# A minibinder against cytidylate kinase

The target is cytidylate kinase from Methanocaldococcus jannaschii.

Target sequence: MIITIGGLPGTGTTTIAKMIAEKYNLRHVCAGFIFREMAKEMGMDLQEFSKYAEQHKEIDEEIDRRQVEIAKQGNVVLEGRLAAWMLLKNGIKPDLTIWFKAPLEVRAERISKRENIDKDVALKKMIEREASEKKRYKEIYNIDLDDLSIYDLVIDTSKWDVEGVFNIVSSAIDNLKK

Starting binder sequence: MDPEEVLEDMQKEADAIDKREYDEEALEDLGEEIYEFRKLGSKFFTEEEKEEFYETLKRYSKIYDKKEEEYLEKKAAQ

A model of the two together, with the target as the first chain:
């Protein structure tokens, strides 16, 4: 079973991905986790490894290769904004592709509470960085993050609490065609 | 927004980010944002912008390492 969960910050992707991985005995994986694990393998903290990776382009290729390899083994929840795109571009069709969205104000409030920062600061941060990131994803990878056509399920996570979203995703998994 | 303005804004916010407390999910989110920032920036910023990009990346990565240590110390004390 290969599941992807993606969304912008403040949509609840990590919480739900972990809950689904636990319920269905799946491995929860994201690119940043692999990057940080590779840092540990090399005996580096993140500061050292971030600099090393900028001098060694093969690191990003290896992270992508590890994600693809893990997905080929199955029993994975691959989390990330590009997770579904990356698997499809590598000829892997997930059993379920999920995107989480939420209104900008809701996401700003969630990030404000999580990071203990003023909501207006969180909102400004989100608008500026997400616009720049969307532009760069399009220019560098030819990926439009607003193109949701590859997702089997798109959920507005502001409509339910965490348990509600978890139950919706669980129902989708349980009802997949055999 | 101009790429240089993004770098300047991130540098201005770094002190506030360094003062926050992080639970496991917030720490994972910070780690993922740093990863995406590095991956996108390495291919996007011009040679003129790269010095500030590397300094921003170094600073945020150092904050992550500090916050991870703080989180693990709290978890061990429970």
């Amino acid at each position: 079973m290969i599941i992807t969960i993606g969304g912008l910050p403040g949509t609840g992707t990590t919480t739900i991905a972990k809950m689904i991985a636990e319920k269905y005995n799946l491995r929860h994986v994201c690119a940043g986790f692999i990057f940080r694990e590779m840092a540990k393998e090399m005996g580096m903290d993140l500061q050292e490894f971030s600099k090393y990776a900028e001098q060694h382009k093969e690191i990003d290729e290896e992270i992508d290769r590890r994600q693809v390899e893990i997905a080929k083994q199955g029993n994975v929840v691959l989390e990330g904004r590009l997770a579904a795109w990356m698997l499809l571009k590598n000829g892997i069709k997930p059993d379920l592709t999920i995107w989480f969205k939420a209104p900008l104000e809701v996401r700003a409030e969630r990030i404000s509470k999580r990071e203990n920062i003023d909501k207006d600061v969180a909102l400004k941060k989100m608008i500026e960085r997400e616009a720049s990131e969307k532009k760069r994803y399009k220019e560098i990878y030819n990926i439009d993050l607003d193109d949701l056509s590859i997702y089997d399920l798109v959920i507005d996570t502001s409509k339910w609490d965490v348990e509600g979203v978890f139950n919706i995703v669980s129902s989708a998994i349980d009802n997949l065609k055999k | 927004m101009d790429p240089e303005e993004v770098l300047e804004d991130m540098q201005k916010e770094a002190d506030a980010i360094d003062k926050r407390e992080y639970d496991e999910e917030a720490l994972e989110d910070l780690g993922e944002e740093i990863y995406e920032f590095r991956k996108l920036g390495s291919k996007f910023f011009t040679e003129e912008e790269k010095e500030e990009f590397y300094e921003t990346l170094k600073r945020y990565s150092k904050i992550y390492d500090k916050k991870e240590e703080e989180y693990l110390e709290k978890k061990a004390a429970q």

All structures and binding outcomes described here are computed predictions, with nothing measured experimentally.

## Phenylalanine 45 to isoleucine

Following the substitution of phenylalanine 45 to isoleucine, the complex is predicted to be less stable. This binder loop residue only grazes target Arg136, and isoleucine makes no lasting contact. Binder Arg38 also loses its salt bridge to target Glu54, so the ring may help position its neighbors. The starting design remains the current lead.

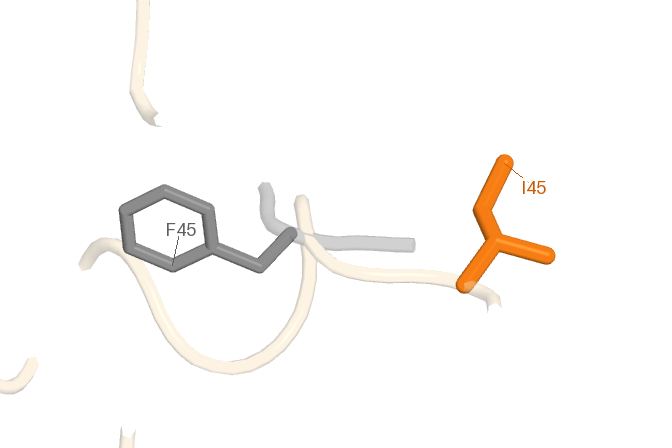
Phenylalanine 45 to isoleucine, with the old side chain gray and the new one orange; target residues, blue in close-ups, are too distant to appear here. The close-ups each come from a single predicted structure, whose polar contacts are dashed; the text goes by what most predictions agree on, which may be fewer bonds.

## Leucine 40 to glutamate

Changing leucine 40 to glutamate appears to have little effect on predicted binding. In the binder's second helix, leucine lies against target Arg136, Tyr137 and Tyr141. Glutamate gives up the tyrosines and approaches the like-charged target Glu133, but forms a salt bridge with Arg136, which may compensate. Leucine stays.

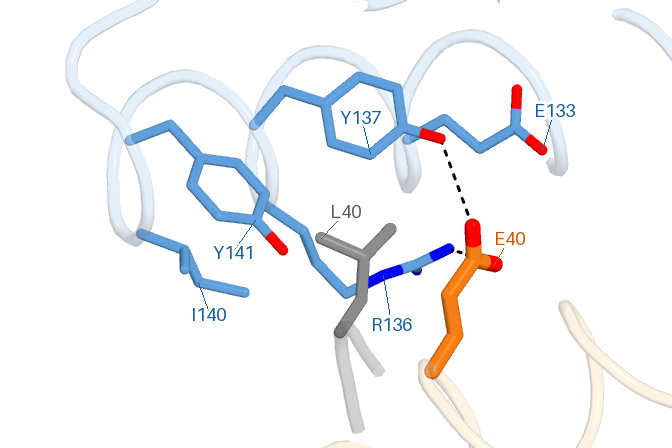
Leucine 40 to glutamate, beside target Glu133, Arg136, Tyr137, Ile140 and Tyr141.

## Arginine 38 to aspartate

Here's what arginine 38 to aspartate does to this binder: it sharply lowers predicted affinity. From the second helix, arginine rests on target Phe35 and Ala53 and forms salt bridges with Glu54 and Asp60. The variant has no reliable pose to inspect, but a short acid would presumably lose that packing and repel both carboxylates. Arginine is retained.

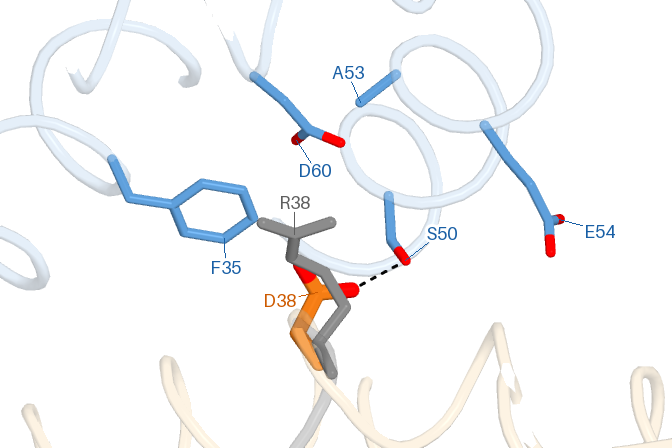
Arginine 38 to aspartate, with target Phe35, Ala53, Glu54 and Asp60.

## Glutamate 25 to glutamine

The thing to know about glutamate 25 to glutamine is that it leaves the predicted interaction essentially alone. Early in the binder's second helix, glutamate touches target Thr14 and hydrogen bonds to Thr15, whereas glutamine merely brushes Thr14 and Lys18. That hydrogen bond seems dispensable, and the current lead is unchanged.

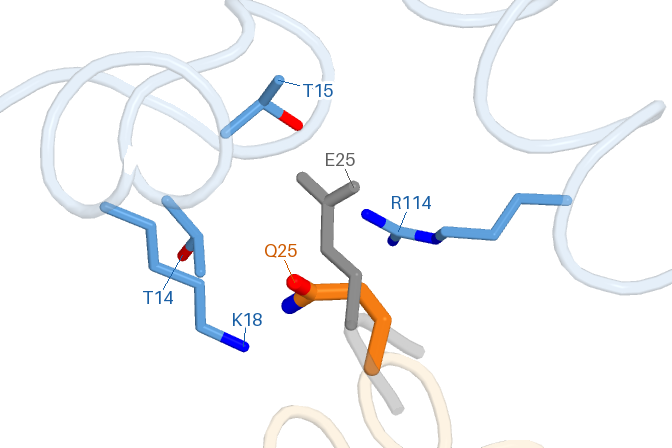
Glutamate 25 to glutamine, near target Thr14, Thr15 and Lys18.

## Glutamate 33 to tyrosine

With glutamate 33 changed to tyrosine, the modelled complex is about equally stable. This second-helix position trades a salt bridge with target Arg81 for packing against target Arg129. Aromatic rings sit well against arginine, so the exchange may be roughly even. Glutamate stays.

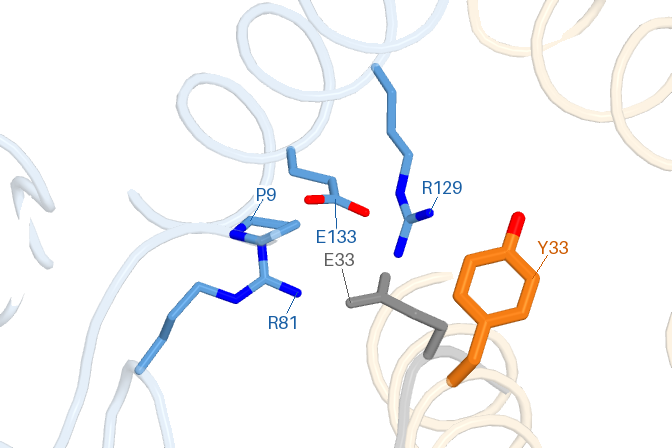
Glutamate 33 to tyrosine, with target Arg81 and Arg129.

## Tyrosine 60 to phenylalanine

Replacing tyrosine 60 with phenylalanine appears to impair predicted binding. In the binder's third helix, tyrosine just reaches target Arg129, and without the hydroxyl no steady contact remains. Binder Ile34 and Phe53 also lose their target contacts, suggesting that the hydroxyl helps indirectly. The current lead keeps tyrosine.

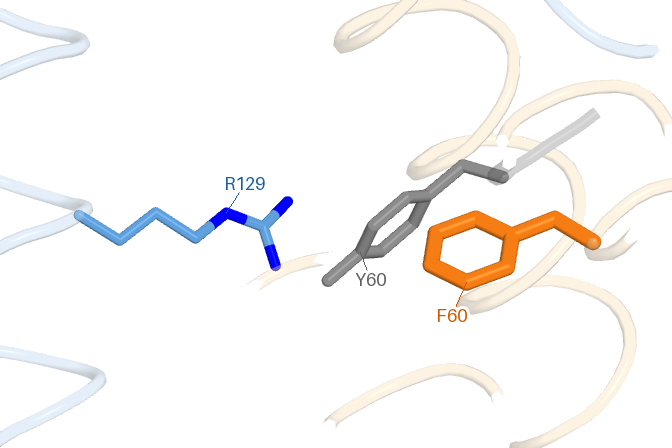
Tyrosine 60 to phenylalanine, near target Arg129.

## Isoleucine 34 to leucine

Changing isoleucine 34 to leucine lowers the computed affinity. Both side chains pack from the second helix onto target Leu46, so the direct contact does not explain the result. Binder Leu57 and Asp65 each lose some packing, perhaps because the different branching nudges the third helix. Isoleucine is kept.

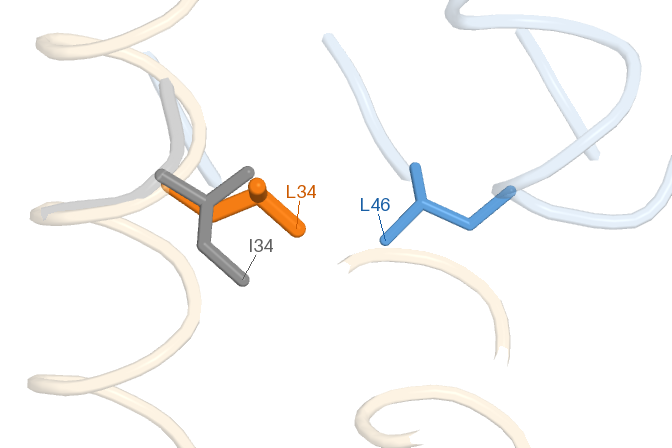
Isoleucine 34 to leucine, against target Leu46.

## Tyrosine 64 to isoleucine

The substitution of tyrosine 64 to isoleucine weakens the predicted interaction. From the third helix, tyrosine lies against target Arg36 and Leu46 and hydrogen bonds to Arg36. Isoleucine, shorter and without a hydroxyl, hardly reaches the arginine, and binder Glu32 loses its hydrogen bond to the backbone of target Phe33. Tyrosine stays, apparently supporting this whole patch.

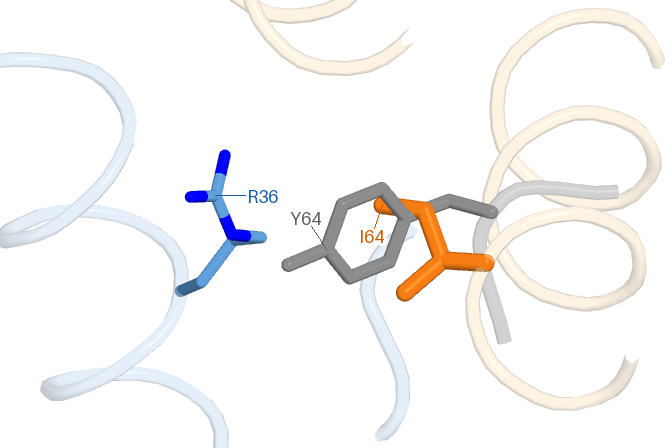
Tyrosine 64 to isoleucine, beside target Arg36.

## Glutamate 13 to lysine

Following the change of glutamate 13 to lysine, the modelled complex is less stable. In the binder's first helix, glutamate makes only glancing contact with target Arg129. Lysine gains a salt bridge to target Glu115 but brings positive charge near Arg129, and binder Arg38 loses its bridge to target Glu54. These costs probably outweigh the gain, and glutamate is retained.

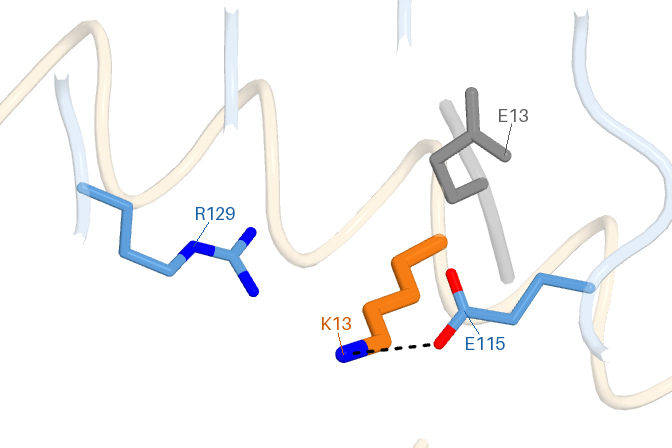
Glutamate 13 to lysine, with target Glu115 and Arg129.

## Glutamate 36 to glutamine

Changing glutamate 36 to glutamine appears to impair binding in the prediction. This second-helix glutamate hydrogen bonds to target Tyr137, while glutamine only rests against it. A carboxylate is the stronger acceptor, which may account for the difference, although binder Glu28 also loses its salt bridge to target Lys18. Glutamate stays.

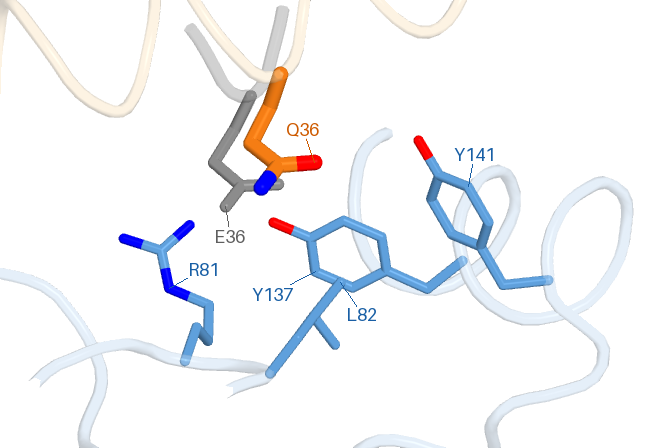
Glutamate 36 to glutamine, among target Arg81, Leu82, Tyr137 and Tyr141.

## Phenylalanine 53 to leucine

Here's what phenylalanine 53 to leucine does: it lowers predicted affinity. The third-helix ring packs against target Glu54, with which leucine keeps no steady contact. Nearby, binder Leu57 comes away from target Ser50 and Glu54, so the ring's bulk may help seat this helix. The substitution is dropped.

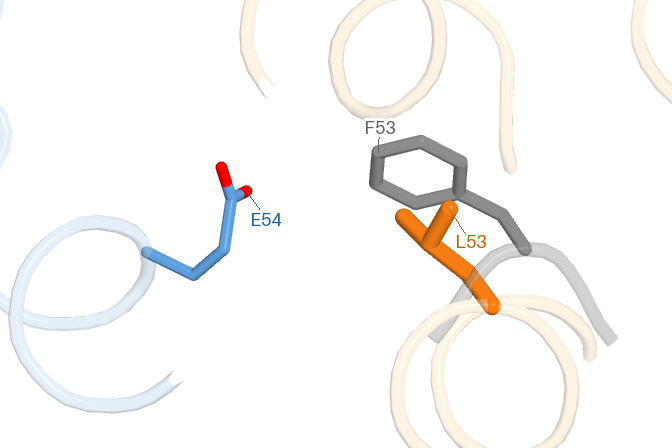
Phenylalanine 53 to leucine, beside target Glu54.

## Phenylalanine 44 to glutamate

The thing to know about phenylalanine 44 to glutamate is that it weakens the modelled interaction. At the end of the second helix, the ring lies on target Arg136. Glutamate could in principle pair with that arginine, yet finds no lasting partner, and binder Arg38 loses packing too. Phenylalanine stays, its broad face seemingly more useful than a complementary charge.

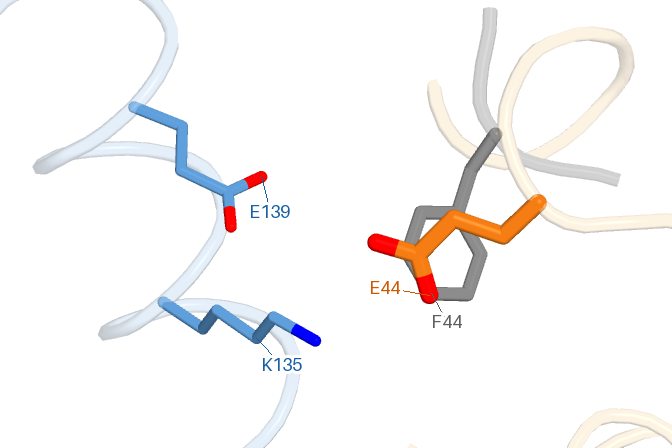
Phenylalanine 44 to glutamate, near target Lys135 and Glu139.

## Aspartate 29 to arginine

With aspartate 29 changed to arginine, the complex is predicted to be more stable. In the second helix, a salt bridge to target Arg114 gives way to packing against the same residue, despite the like charges. Arginines can stack on one another, but the contacts do not clearly explain the gain. This variant becomes the current lead.

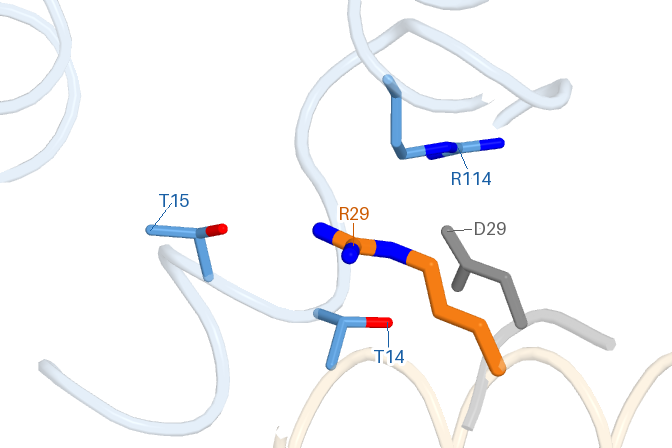
Aspartate 29 to arginine, with target Thr14, Thr15 and Arg114.

## Aspartate 65 to glutamate

Lengthening aspartate 65 to glutamate appears to impair predicted binding relative to the Arg29 lead. From the third helix, aspartate hydrogen bonds to the backbone of target Leu46 and Gln47. Glutamate loses the Gln47 bond and the packing on Leu46, while staying near the like-charged target Asp45. The extra methylene probably spoils the fit, and aspartate is kept.

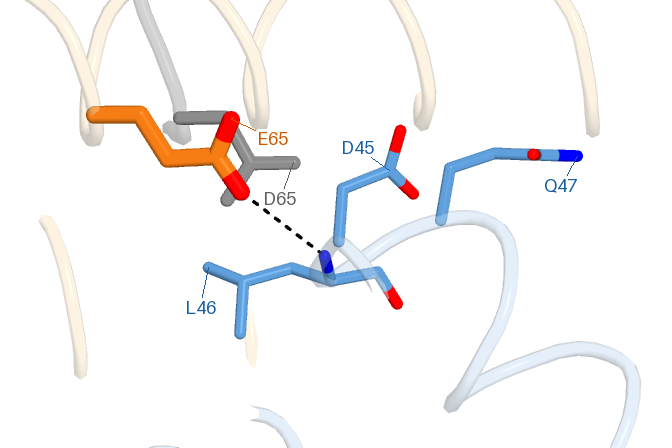
Aspartate 65 to glutamate, against target Asp45, Leu46 and Gln47.

## Arginine 38 to tryptophan

Changing arginine 38 to tryptophan keeps the computed affinity about the same. Tryptophan forfeits the salt bridges but still covers target Phe35 and Ala53 and adds packing on Ile59, Asp60 and Ile63. Binder Lys39 and Lys43 take over pairing with Asp60. Given the aspartate result, this site seems to need bulk without negative charge. The current lead keeps arginine.

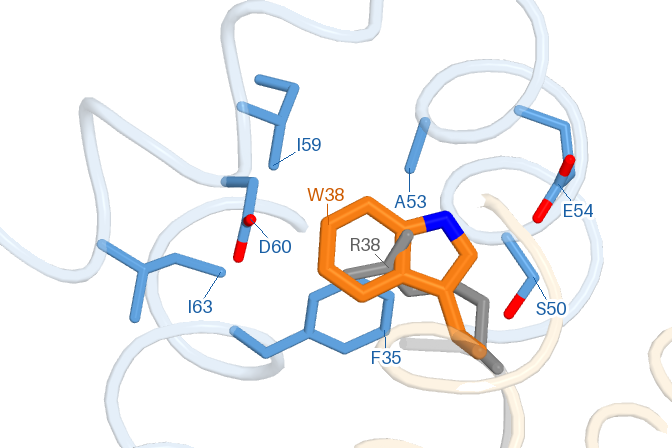
Arginine 38 to tryptophan, among target Phe35, Ala53, Glu54, Ile59, Asp60 and Ile63.

## Methionine 1 to serine

The substitution of methionine 1 to serine leaves the predicted interaction much as it is. Either residue touches target Glu128 from the binder's amino terminus, suggesting that side-chain size matters little here. Methionine stays.

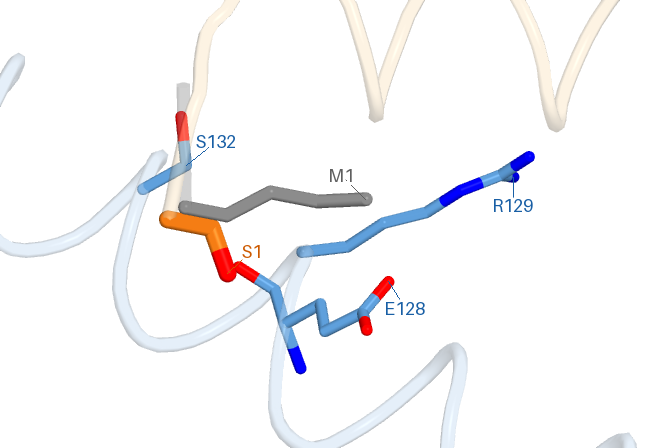
Methionine 1 to serine, near target Glu128, Arg129 and Ser132.

## Lysine 58 to tyrosine

Following the substitution of lysine 58 to tyrosine, the modelled complex is more stable. In the third helix, lysine packs only on target Gln47. Tyrosine spreads over target Ser50 and Lys51 and makes a hydrogen bond to Gln47 involving the backbone, while binder Leu57 regains contact with target Glu54. Broader coverage of this target helix is a likely reason. Tyr58 joins Arg29 in the current lead.

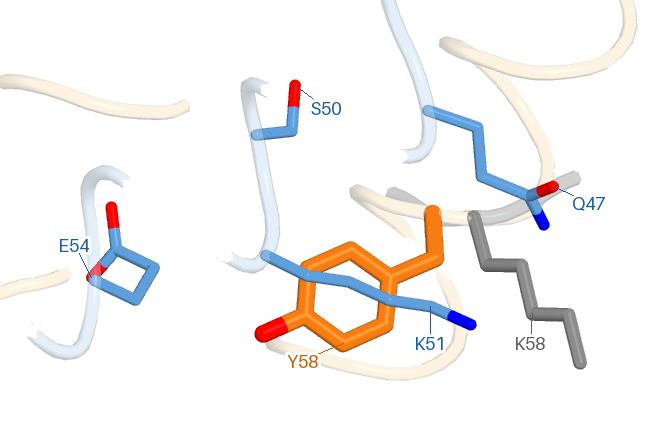
Lysine 58 to tyrosine, with target Gln47, Ser50 and Lys51.

## Lysine 39 to arginine

Changing lysine 39 to arginine appears to improve predicted binding. In the current lead, this second-helix lysine simply rests on target Tyr141. Arginine hydrogen bonds to that tyrosine and forms salt bridges with target Asp60 and Asp64, while binder Arg38 recovers its packing on target Ala53 and Glu54. The broad guanidinium group probably helps by serving several partners at once. The substitution is carried forward.

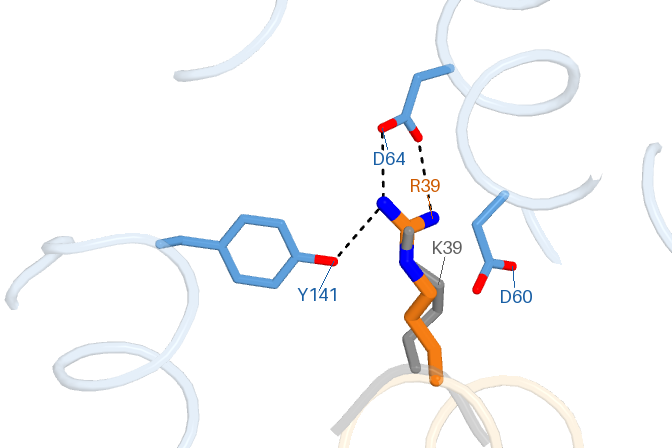
Lysine 39 to arginine, with target Asp60, Asp64 and Tyr141.

## What the target wants from a binder

The best design combines Arg29, Tyr58 and Arg39. Its modelled interface is confident, and it is predicted to bind far better than the starting design.

Final binder sequence: MDPEEVLEDMQKEADAIDKREYDEEALERLGEEIYEFRRLGSKFFTEEEKEEFYETLYRYSKIYDKKEEEYLEKKAAQ

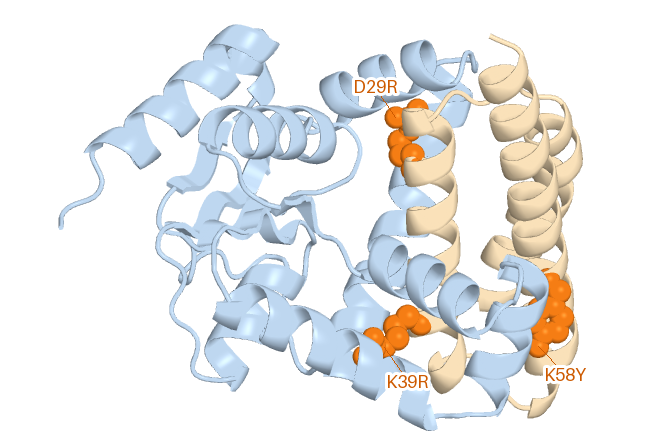
The final complex, with the target pale blue, the binder pale orange and the side chains that differ from the start as orange spheres.

The predictions favor an interface carried by the binder's second and third helices. The target's acidic patch of Glu54, Asp60 and Asp64 suits arginine at binder position 39 and a large residue, arginine or tryptophan, at 38. Binder Glu32 and Tyr35 sit against the target segment from Cys30 to Arg36, though neither is tested by substitution.

Around target Leu46, Gln47 and Ser50, the models prefer binder Ile34, tyrosines at 58 and 64, and the short Asp65 for backbone hydrogen bonds. Elsewhere they favor Phe44 against target Arg136, glutamates at 13 and 36, and, less explicably, Arg29 against target Arg114. Binder positions 1, 25, 33 and 40 tolerate the alternatives tried.

Above all, the predictions argue against aspartate at binder position 38. They also discourage lysine at 13, lengthening Asp65, and trimming the aromatic residues at 44, 45, 53, 60 and 64, even those that scarcely touch the target. An available salt bridge is not enough to justify a substitution here, since shape and packing often seem to count as much as charge.